A loop proline, lying beside a patch of hydrophobic helix residues, marked the site on the target, the Fe-S cluster protector protein from the Terrabacteria group. The binder was an antibody Fv. All structures and binding effects described here were computed, and none was measured.

Target sequence: MTIVCSRCGMTKDGLEAAPLPGALGARVSHHVCQECWNEWMQTSIRTINHYGLQPAVKEHREKIFELMTEFLKLPAE

Starting design: VH: EVQLVQSGAEVKKPGASVKVSCKASGYIFKYDIIHWVRQAPGQGLEWIGGIEVIDGKAKYRRKFQGRVTMTADTSTSTVYMELSSLRSEDTAVYYCTRFPEIYRLNDSDYWGQGTLVTVSS VL: DVQVTQSPSSLSASVGDRVTITCRSSQSLKDPFDLHFLSWYLHKPGKAPQLLIYGGSDRASGVPDRFSGSGSGTDFTLTISSLQPEDFATYYCLQDLRTPPTFGQGTKVEIK

Predicted structure:
């Protein structure tokens, strides 16, 4: 599937498979190219480590996904 | 209040088809994945398939591949499951559901009330 | 496919008992963010399944504190600290990390 990547703005193939389960994975796969997804995955590791975020803590994982939405420039649901 | 409301009970003969509807009330479910799960008498819960509402892309459990079709109509907030070539073993209560979404602010699950499909031999 | 296996298949218990049900997965249910895609459901005849626990340990809204989930990776436990009359039901675990999503075979909790 060819898309205009929400983050980089380039016309590229979208993600062939959802990178995460559920609605968020579906949303990402329709809007983001593989390169920008990989950049988020690397950025998320640094962000989690820097702020000491624990994804098992609901407030922390909500912050992580808010940051992901901002980083990838995902359209609103 | 958010609800998934399913169509009513069906009685079918072997070899027929059944189409069950599942309407979302109270929200638009553009990015949801709606799953279908059944329970036959005396059996556990069994996943049949799931559909991404935004693009109508469905995945099916292998044993139902070729007999099941799932579709979505975003304009009416409704998904459908059609099961063909019915057998007595397909007698079950069929549920539509959204699984809990840990990656989402609205992480709630939703279940339809269930639709009894009886296949008489 | 990922297989999930519950133990025990059934049990008899009295009101007030501590009940423990296990779910073992053939593959890790942990994703890249260390979140676990294992849910626990309560199911009674004639009613839709009711979510108790998601994410391995997160209690669903409105679910009493006596229900707790624990575990990681491949091994998960649902605990009912003090069984109540409304808790006699069949319990299922569900993995939804990998397609196809798969349910455990169920654990029937019956009144002794």
């Amino acid at each position: 599937m060819t898309i205009v990547c929400s983050r980089c703005g380039m016309t590229k193939d979208g993600l062939e498979a959802a990178p995460l389960p559920g609605a968020l994975g579906a949303r990402v796969s329709h809007h983001v190219c593989q390169e920008c997804w990989n950049e988020w995955m690397q950025t998320s590791i640094r962000t989690i480590n820097h702020y000491g975020l624990q994804p098992a803590v609901k407030e922390h994982r909500e912050k992580i996904f808010e940051l992901m939405t901002e980083f990838l420039k995902l359209p609103a649901e | 209040e958010v609800q998934l409301v399913q169509s009513g009970a069906e009685v079918k003969k072997p070899g027929a088809s059944v189409k069950v509807s599942c309407k979302a009330s109270g929200y638009i479910f553009k990015y949801d994945i709606i799953h279908w799960v059944r329970q036959a008498p005396g059996q556990g819960l069994e996943w049949i398939g799931g559909i991404e509402v935004i693009d109508g892309k469905a995945k099916y459990r292998r044993k139902f591949q070729g007999r099941v079709t799932m579709t979505a109509d975003t304009s009416t907030s409704t998904v459908y499951m059609e099961l063909s070539s019915l057998r007595s073993e397909d007698t079950a209560v069929y549920y539509c559901t959204r699984f809990p979404e840990i990656y989402r602010l609205n992480d709630s699950d939703y279940w339809g009330q269930g639709t009894l499909v009886t296949v008489s031999s | 496919d990922v297989q999930v296996t519950q133990s025990p298949s059934s049990l008899s218990a009295s009101v007030g008992d501590r009940v423990t049900i296990t779910c073992r997965s053939s593959q890790s249910l942990k994703d890249p963010f260390d979140l676990h895609f294992l849910s626990w459901y309560l199911h009674k005849p004639g009613k839709a399944p009711q979510l108790l626990i998601y994410g391995g340990s997160d209690r669903a809204s409105g679910v009493p504190d006596r229900f707790s989930g624990s575990g990681s990776g491949t091994d998960f436990t649902l605990t009912i600290s003090s069984l109540q009359p409304e808790d006699f039901a069949t319990y299922y675990c569900l993995q939804d990390l990998r397609t196809p999503p798969t349910f455990g075979q169920g654990t029937k909790v019956e009144i002794k």

The prefixes H: and L: mark the binder's heavy and light chains, while target residues, such as that proline, Pro21, have no prefix. Numbering is sequential along each chain.

## Mutant 1

The replacements were H:p.Tyr31His and H:p.Asp107Lys. The CDR-H1 tyrosine had rested against Arg27 and Glu77 and hydrogen-bonded to His31, while the CDR-H3 aspartate had formed a salt bridge with Lys58. Predicted binding was far weaker than for the starting design. H:His31 lacked the hydrogen bond, H:Lys107 paired with Glu77 instead, and H:Glu101 lost its bond to the Ala23 backbone. The new salt bridge apparently could not repay these losses.

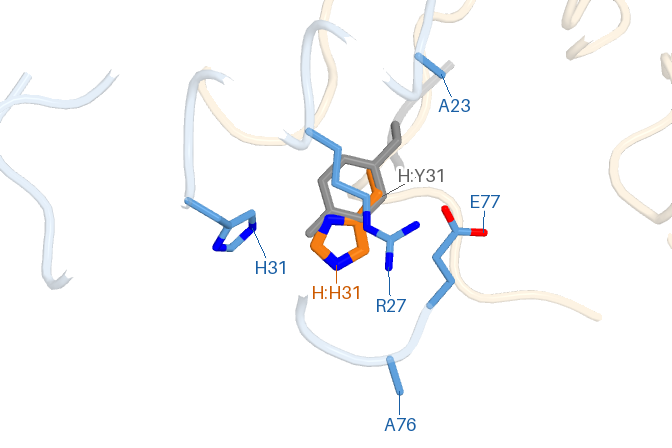
H:p.Tyr31His near Arg27, His31 and Glu77, with the old side chain gray, the new one orange and target residues blue. These views use one predicted model apiece and draw its polar contacts as dashes; a bond that most other predictions lack is treated as absent in the text.

## Mutant 2

In CDR-L1, L:p.Phe33Ile replaced a ring touching Leu20, Met41, Ser44 and Ile48, and L:p.Leu35Gln replaced a leucine against Pro55 and Arg61. The pair ranked far worse than the start. No reliable binding arrangement emerged, perhaps because a smaller side chain and a polar one covered the hydrophobic patch poorly.

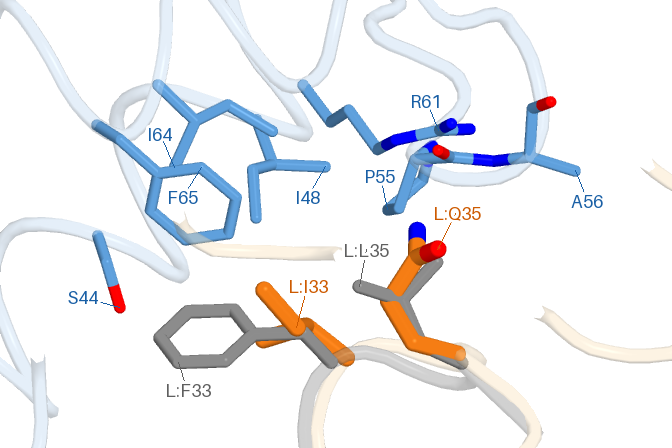
L:p.Phe33Ile and L:p.Leu35Gln, overlaid on the earlier pose near Ile48, Pro55 and Arg61.

## Mutant 3

H:p.Leu105Ser changed a CDR-H3 residue lying against Glu62, and L:p.Asp58Glu lengthened the CDR-L2 acid paired with Arg61. Predicted binding improved, and both replacements were carried forward. H:Ser105 hydrogen-bonded to Glu62, and L:Glu58 kept the salt bridge. L:Phe33 and L:Leu35 also reached Phe65, while L:Pro32 shifted from Met41 to Leu20. Fuller engagement of the helix bearing Glu62 and Phe65 may explain the gain.

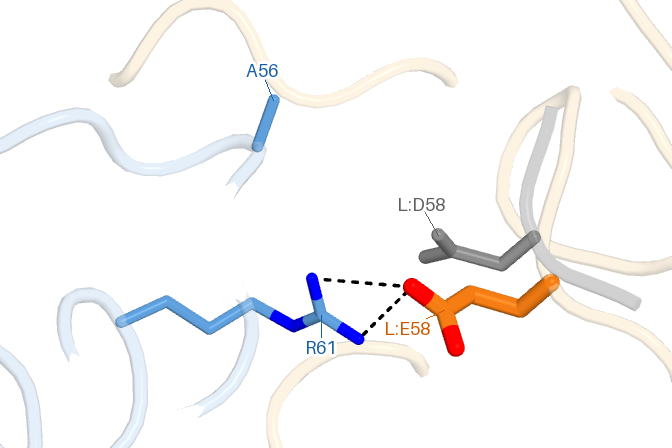
L:p.Asp58Glu beside Ala56 and Arg61.

## Mutant 4

This mutant combined H:p.Ile33Leu, H:p.Ile102Asn, H:p.Tyr103Leu and H:p.Asn106Gln. The isoleucines had touched Gly22 and Arg61, respectively; the tyrosine had lain among Leu20, Pro21, Leu24 and Phe65; and the asparagine had hydrogen-bonded to Lys58. The calculation strongly disfavored the set and left its placement uncertain. Reduced hydrophobic bulk in CDR-H3 was a plausible cause, though no single replacement could be blamed.

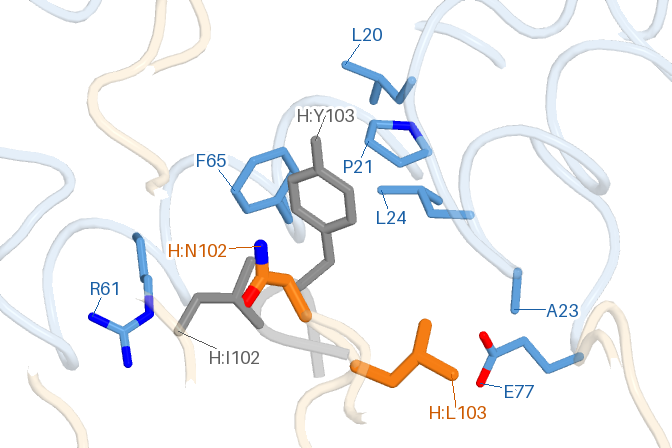
H:p.Tyr103Leu and H:p.Ile102Asn, overlaid on the earlier pose near Leu24, Arg61 and Phe65.

## Mutant 5

H:p.Phe29Ser and H:p.Lys30Arg altered CDR-H1 residues with no consistent target contact. With them came L:p.Phe37Trp, at a ring resting on Pro21, and L:p.Asp96Tyr, at an acid that only grazed it. The mutant ranked better and became the best design so far. H:Ser29 hydrogen-bonded to Glu77 and H:Arg30 to the Ala76 backbone, while L:Trp37 stayed on Pro21 and L:Tyr96 met Gly22. The new bonds to the target's C-terminal tail may have supplied the benefit.

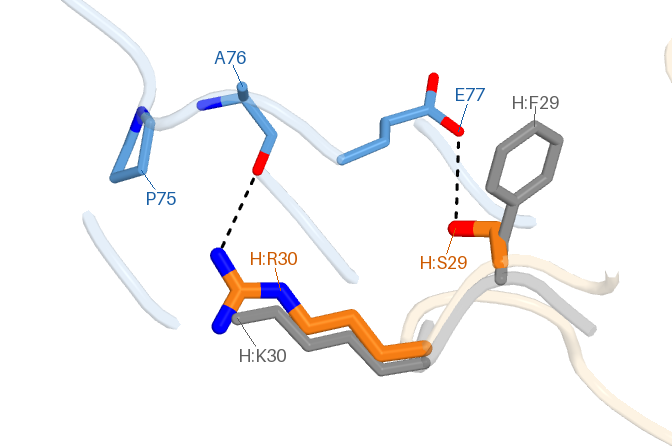
H:p.Lys30Arg and H:p.Phe29Ser beside Pro75, Ala76 and Glu77.

## Mutant 6

L:p.Trp37Phe and L:p.Tyr96Asp reverted the light-chain residues touching Pro21 and Gly22. Predicted binding was essentially unchanged, and the reversions were not kept. L:Phe37 still covered Pro21, whereas L:Asp96 gave up Gly22. This suggested that the heavy-chain pair accounted for most of the preceding gain.

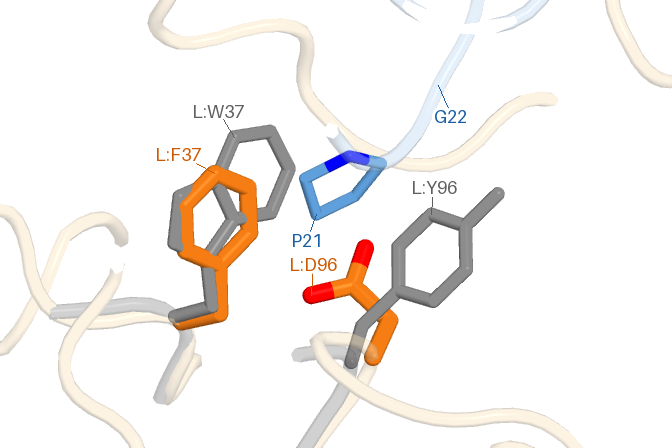
L:p.Trp37Phe and L:p.Tyr96Asp beside Pro21 and Gly22.

## Mutant 7

H:p.Tyr103Trp enlarged the ring among Leu20, Pro21, Leu24 and Phe65, and H:p.Arg104His replaced an arginine that touched Ala23 and paired with Glu77. The mutant ranked about level with the best design so far and was set aside. H:Trp103 exchanged Pro21 for Arg61 and Ile64, and H:His104 hydrogen-bonded to Glu77. Each seemed to preserve its predecessor's role, one aromatic and one polar.

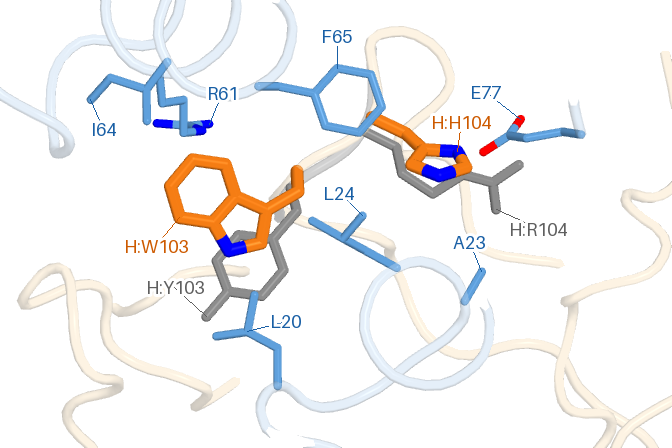
H:p.Tyr103Trp and H:p.Arg104His near Leu24, Ile64, Phe65 and Glu77.

## Mutant 8

H:p.Tyr103Phe removed the hydroxyl from the same ring, and H:p.Ser105Phe replaced a serine that by then only brushed Lys58 and Glu62. The calculation showed no clear preference, so neither was retained. H:Phe103 contacted Leu20, Leu24, Ile64 and Phe65, while H:Phe105 lay along Glu62, Phe65 and Glu66. The tyrosine hydroxyl appeared dispensable, and lost contacts at L:Pro32 and L:Phe33 may have offset the added packing.

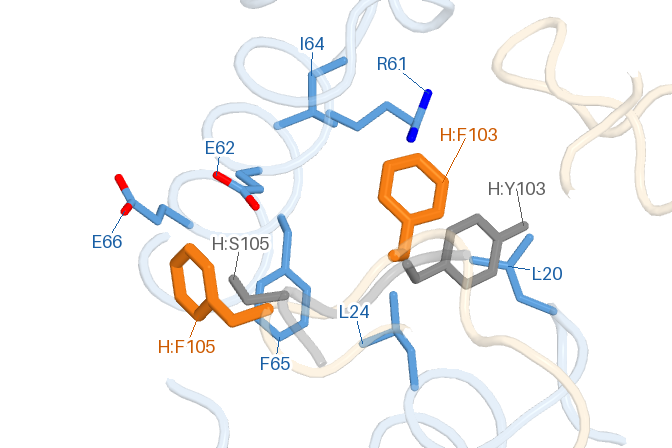
H:p.Tyr103Phe and H:p.Ser105Phe near Leu24, Glu62, Phe65 and Glu66.

## Mutant 9

L:p.Trp37Met put a flexible side chain in place of the ring on Pro21, and L:p.Pro101Leu changed a CDR-L3 residue without lasting target contact. Together they were predicted to boost binding, and both entered the best design so far. L:Met37 still touched Pro21, and L:Leu101 found no stable partner. Elsewhere, H:Tyr31 gained Ala26 and H:Glu101 bonded to the Leu24 backbone, but the salt bridge from H:Asp107 to Lys58 disappeared. The replaced residues' own contacts did not explain the gain, which may have come from loop adjustments.

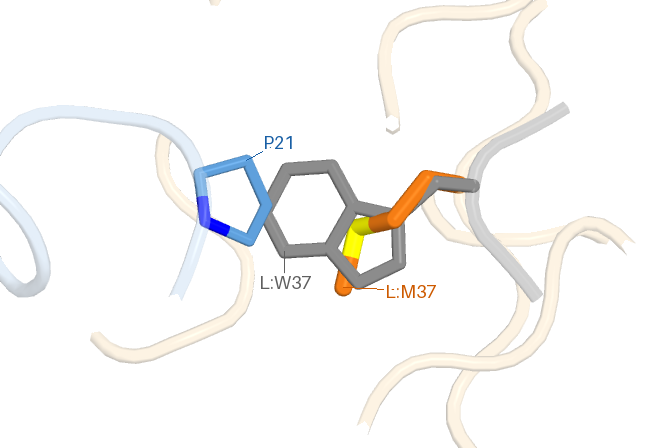
L:p.Trp37Met beside Pro21.

## Mutant 10

H:p.Tyr27Lys replaced a tyrosine hydrogen-bonded to the Glu77 backbone, and L:p.Asp31Ile an aspartate just within reach of Leu20. Predicted binding was greatly reduced. H:Lys27 had no hold on the target, and L:Ile31 settled on Pro21 while H:Tyr103 lost Leu20 and Pro21. Either the missing tail bond or disturbed CDR-H3 packing could have been responsible.

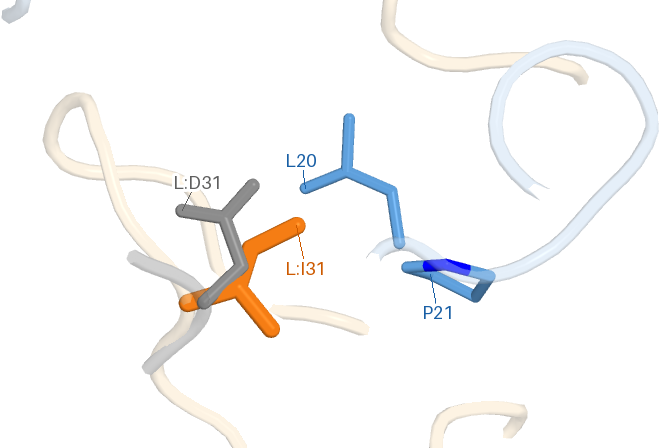
L:p.Asp31Ile beside Leu20 and Pro21.

## Mutant 11

H:p.Ser29Asp, H:p.Tyr31Val and H:p.Ser105Lys changed the hydrogen-bond partners of Glu77, His31 and Glu62, respectively. L:p.Leu35Arg changed the leucine against Pro55, Arg61 and Phe65. This combination ranked far worse, and its contacts could not be modelled dependably. An acid near Glu77 and a base near Arg61 may have caused repulsion, compounded by loss of the tyrosine's broad packing surface.

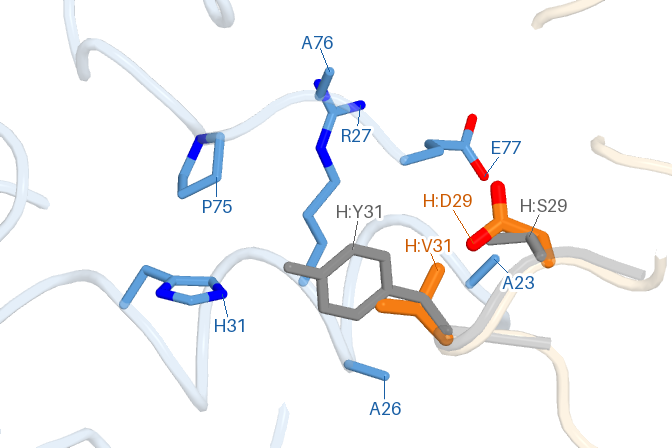
H:p.Tyr31Val and H:p.Ser29Asp, overlaid on the earlier pose near Arg27, His31 and Glu77.

## Mutant 12

H:p.Ser29Thr, H:p.Ile54Glu, H:p.Tyr103Arg and H:p.Asn106Ile altered residues that had engaged, in order, Glu77, His30, the patch around Leu24 and Phe65, and Lys58. They were predicted to diminish binding sharply, and no trustworthy complex resulted. Burying arginine's charge among hydrophobic residues was a likely cost, though the other replacements may have contributed.

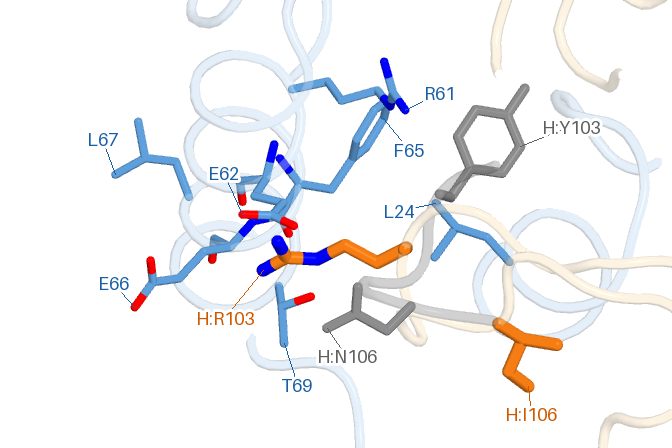
H:p.Tyr103Arg and H:p.Asn106Ile, overlaid on the earlier pose near Leu24, Glu62 and Phe65.

## Mutant 13

H:p.Arg104Leu replaced the salt-bridge partner of Glu77, and L:p.Leu35Asp the leucine on Pro55, Arg61 and Phe65. Predicted binding was much weaker, with the antibody's position unresolved. Both chemistries were plausibly mismatched: leucine cannot hydrogen-bond to a carboxylate through its side chain, and aspartate is costly to bury against nonpolar rings.

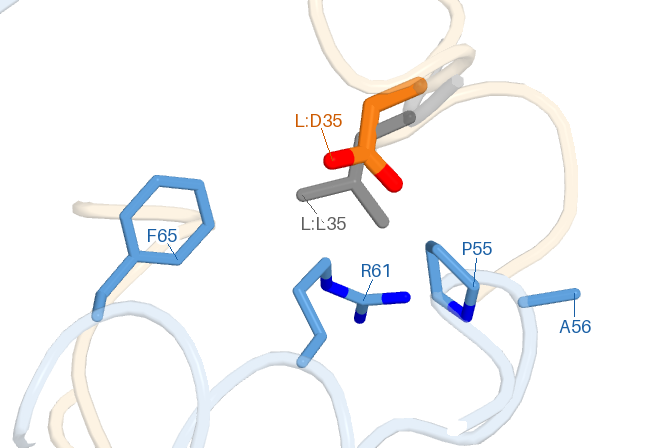
L:p.Leu35Asp near Pro55, Arg61 and Phe65.

## Mutant 14

H:p.Glu52Arg changed a residue skimming Ala26 and His30, and H:p.Tyr103Leu the ring in the hydrophobic patch. H:p.Asn106Asp and L:p.Glu58Leu changed the polar partners of Lys58 and Arg61. The mutant was heavily disfavored by the calculation. H:Arg52 reached Ala26, but H:Leu103 touched only Leu24 and Ile64, H:Asp106 did not engage Lys58, and L:Leu58 met Ala56 and Arg61 without a salt bridge. Thinner packing and lost polar bonds probably acted together.

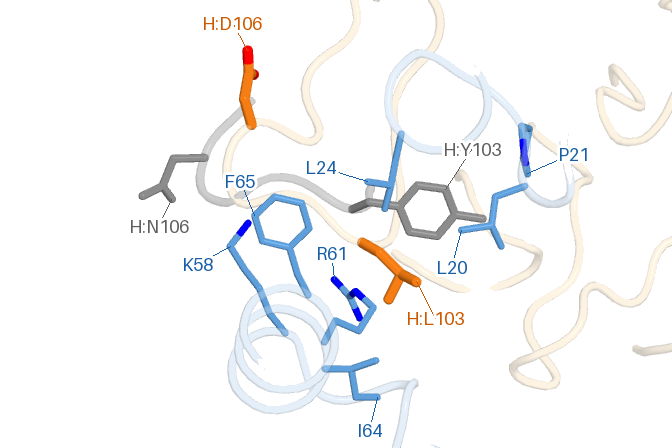
H:p.Tyr103Leu and H:p.Asn106Asp near Leu24, Lys58, Ile64 and Phe65.

## Mutant 15

H:p.Arg104Pro replaced the arginine paired with Glu77, while L:p.Asp31Ile again changed the aspartate at the edge of Leu20. The mutant ranked worse than the best design so far. H:Pro104 made no persistent contact, and L:Ile31 covered Leu20 and Pro21. As in mutant 10, H:Tyr103 lost Leu20 and H:Ile102 lost Arg61. This hinted that L:Ile31 displaced CDR-H3, although the missing salt bridge may also have mattered.

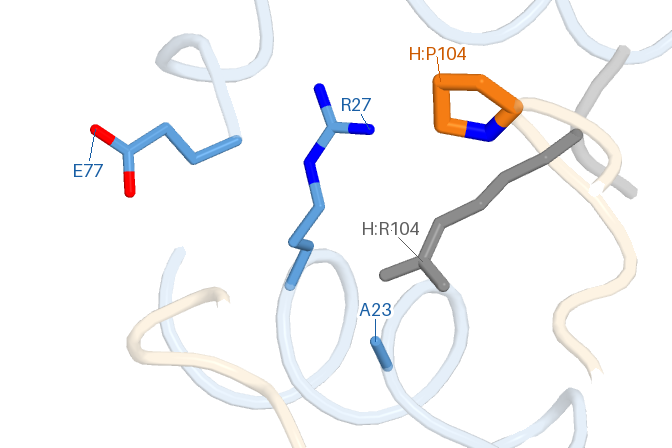
H:p.Arg104Pro near Ala23, Arg27 and Glu77.

## Mutant 16

H:p.Tyr31Phe and H:p.Asp55Ile replaced residues hydrogen-bonded to His31 and His30, respectively. Predicted binding was reduced. Both new side chains still touched their histidines but could not hydrogen-bond to them, and a new bond from H:Glu52 to His30 apparently did not compensate. The histidine pair seemed to prefer polar partners, though the replacements were not tested separately.

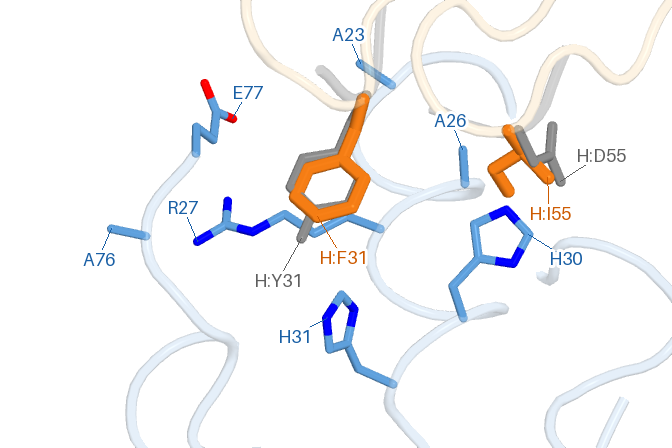
H:p.Tyr31Phe and H:p.Asp55Ile near Arg27, His30 and His31.

## Mutant 17

L:p.Met37Gln made the residue on Pro21 polar, and L:p.Glu58Asp shortened the acid paired with Arg61. Predicted binding stayed about the same, and neither was adopted. Both contacts survived, suggesting that Pro21 accepted varied partners here and that the acid's length mattered little.

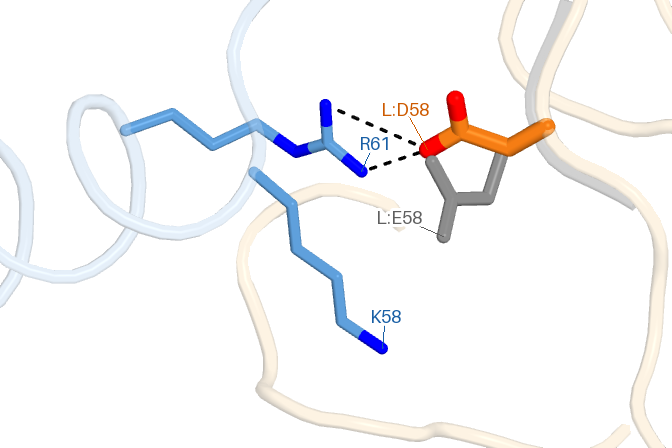
L:p.Glu58Asp near Lys58 and Arg61.

## The best design and the target's preferences

Mutant 9 was the overall best and ranked far better than the start, with a confidently predicted interface. It carried H:p.Phe29Ser, H:p.Lys30Arg, H:p.Leu105Ser, L:p.Phe37Met, L:p.Asp58Glu, L:p.Asp96Tyr and L:p.Pro101Leu.

Final design: VH: EVQLVQSGAEVKKPGASVKVSCKASGYISRYDIIHWVRQAPGQGLEWIGGIEVIDGKAKYRRKFQGRVTMTADTSTSTVYMELSSLRSEDTAVYYCTRFPEIYRSNDSDYWGQGTLVTVSS VL: DVQVTQSPSSLSASVGDRVTITCRSSQSLKDPFDLHMLSWYLHKPGKAPQLLIYGGSERASGVPDRFSGSGSGTDFTLTISSLQPEDFATYYCLQYLRTPLTFGQGTKVEIK

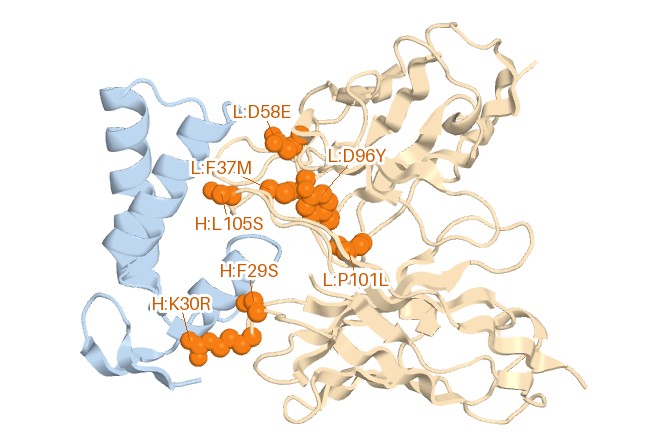
The final complex, with the target pale blue, the binder pale orange and side chains that differ from the start as orange spheres.

The predictions favored a hydrophobic center, with H:Tyr103, L:Phe33 and L:Leu35 covering Leu20, Pro21, Leu24, Met41, Pro55 and Phe65. Tyrosine, phenylalanine and tryptophan all served at H:103, whereas every mutant with leucine or arginine there, or with a polar or charged residue at L:35, ranked far worse.

Around that center, they favored polar partners: H:Tyr31 and H:Asp55 for the histidines, either acid at L:58 for Arg61, and hydrogen-bond donors at H:27, H:29, H:30 and H:104 for Ala76 and Glu77. Positions L:37 and H:105 accepted more varied side chains.

Because replacements always came in groups, these preferences remained inferences. Within that limit, the predictions favored keeping the central rings, avoiding new charges in the hydrophobic patch and isoleucine at L:31, and preserving the bonds to the histidines and the tail over trading them for nonpolar contact.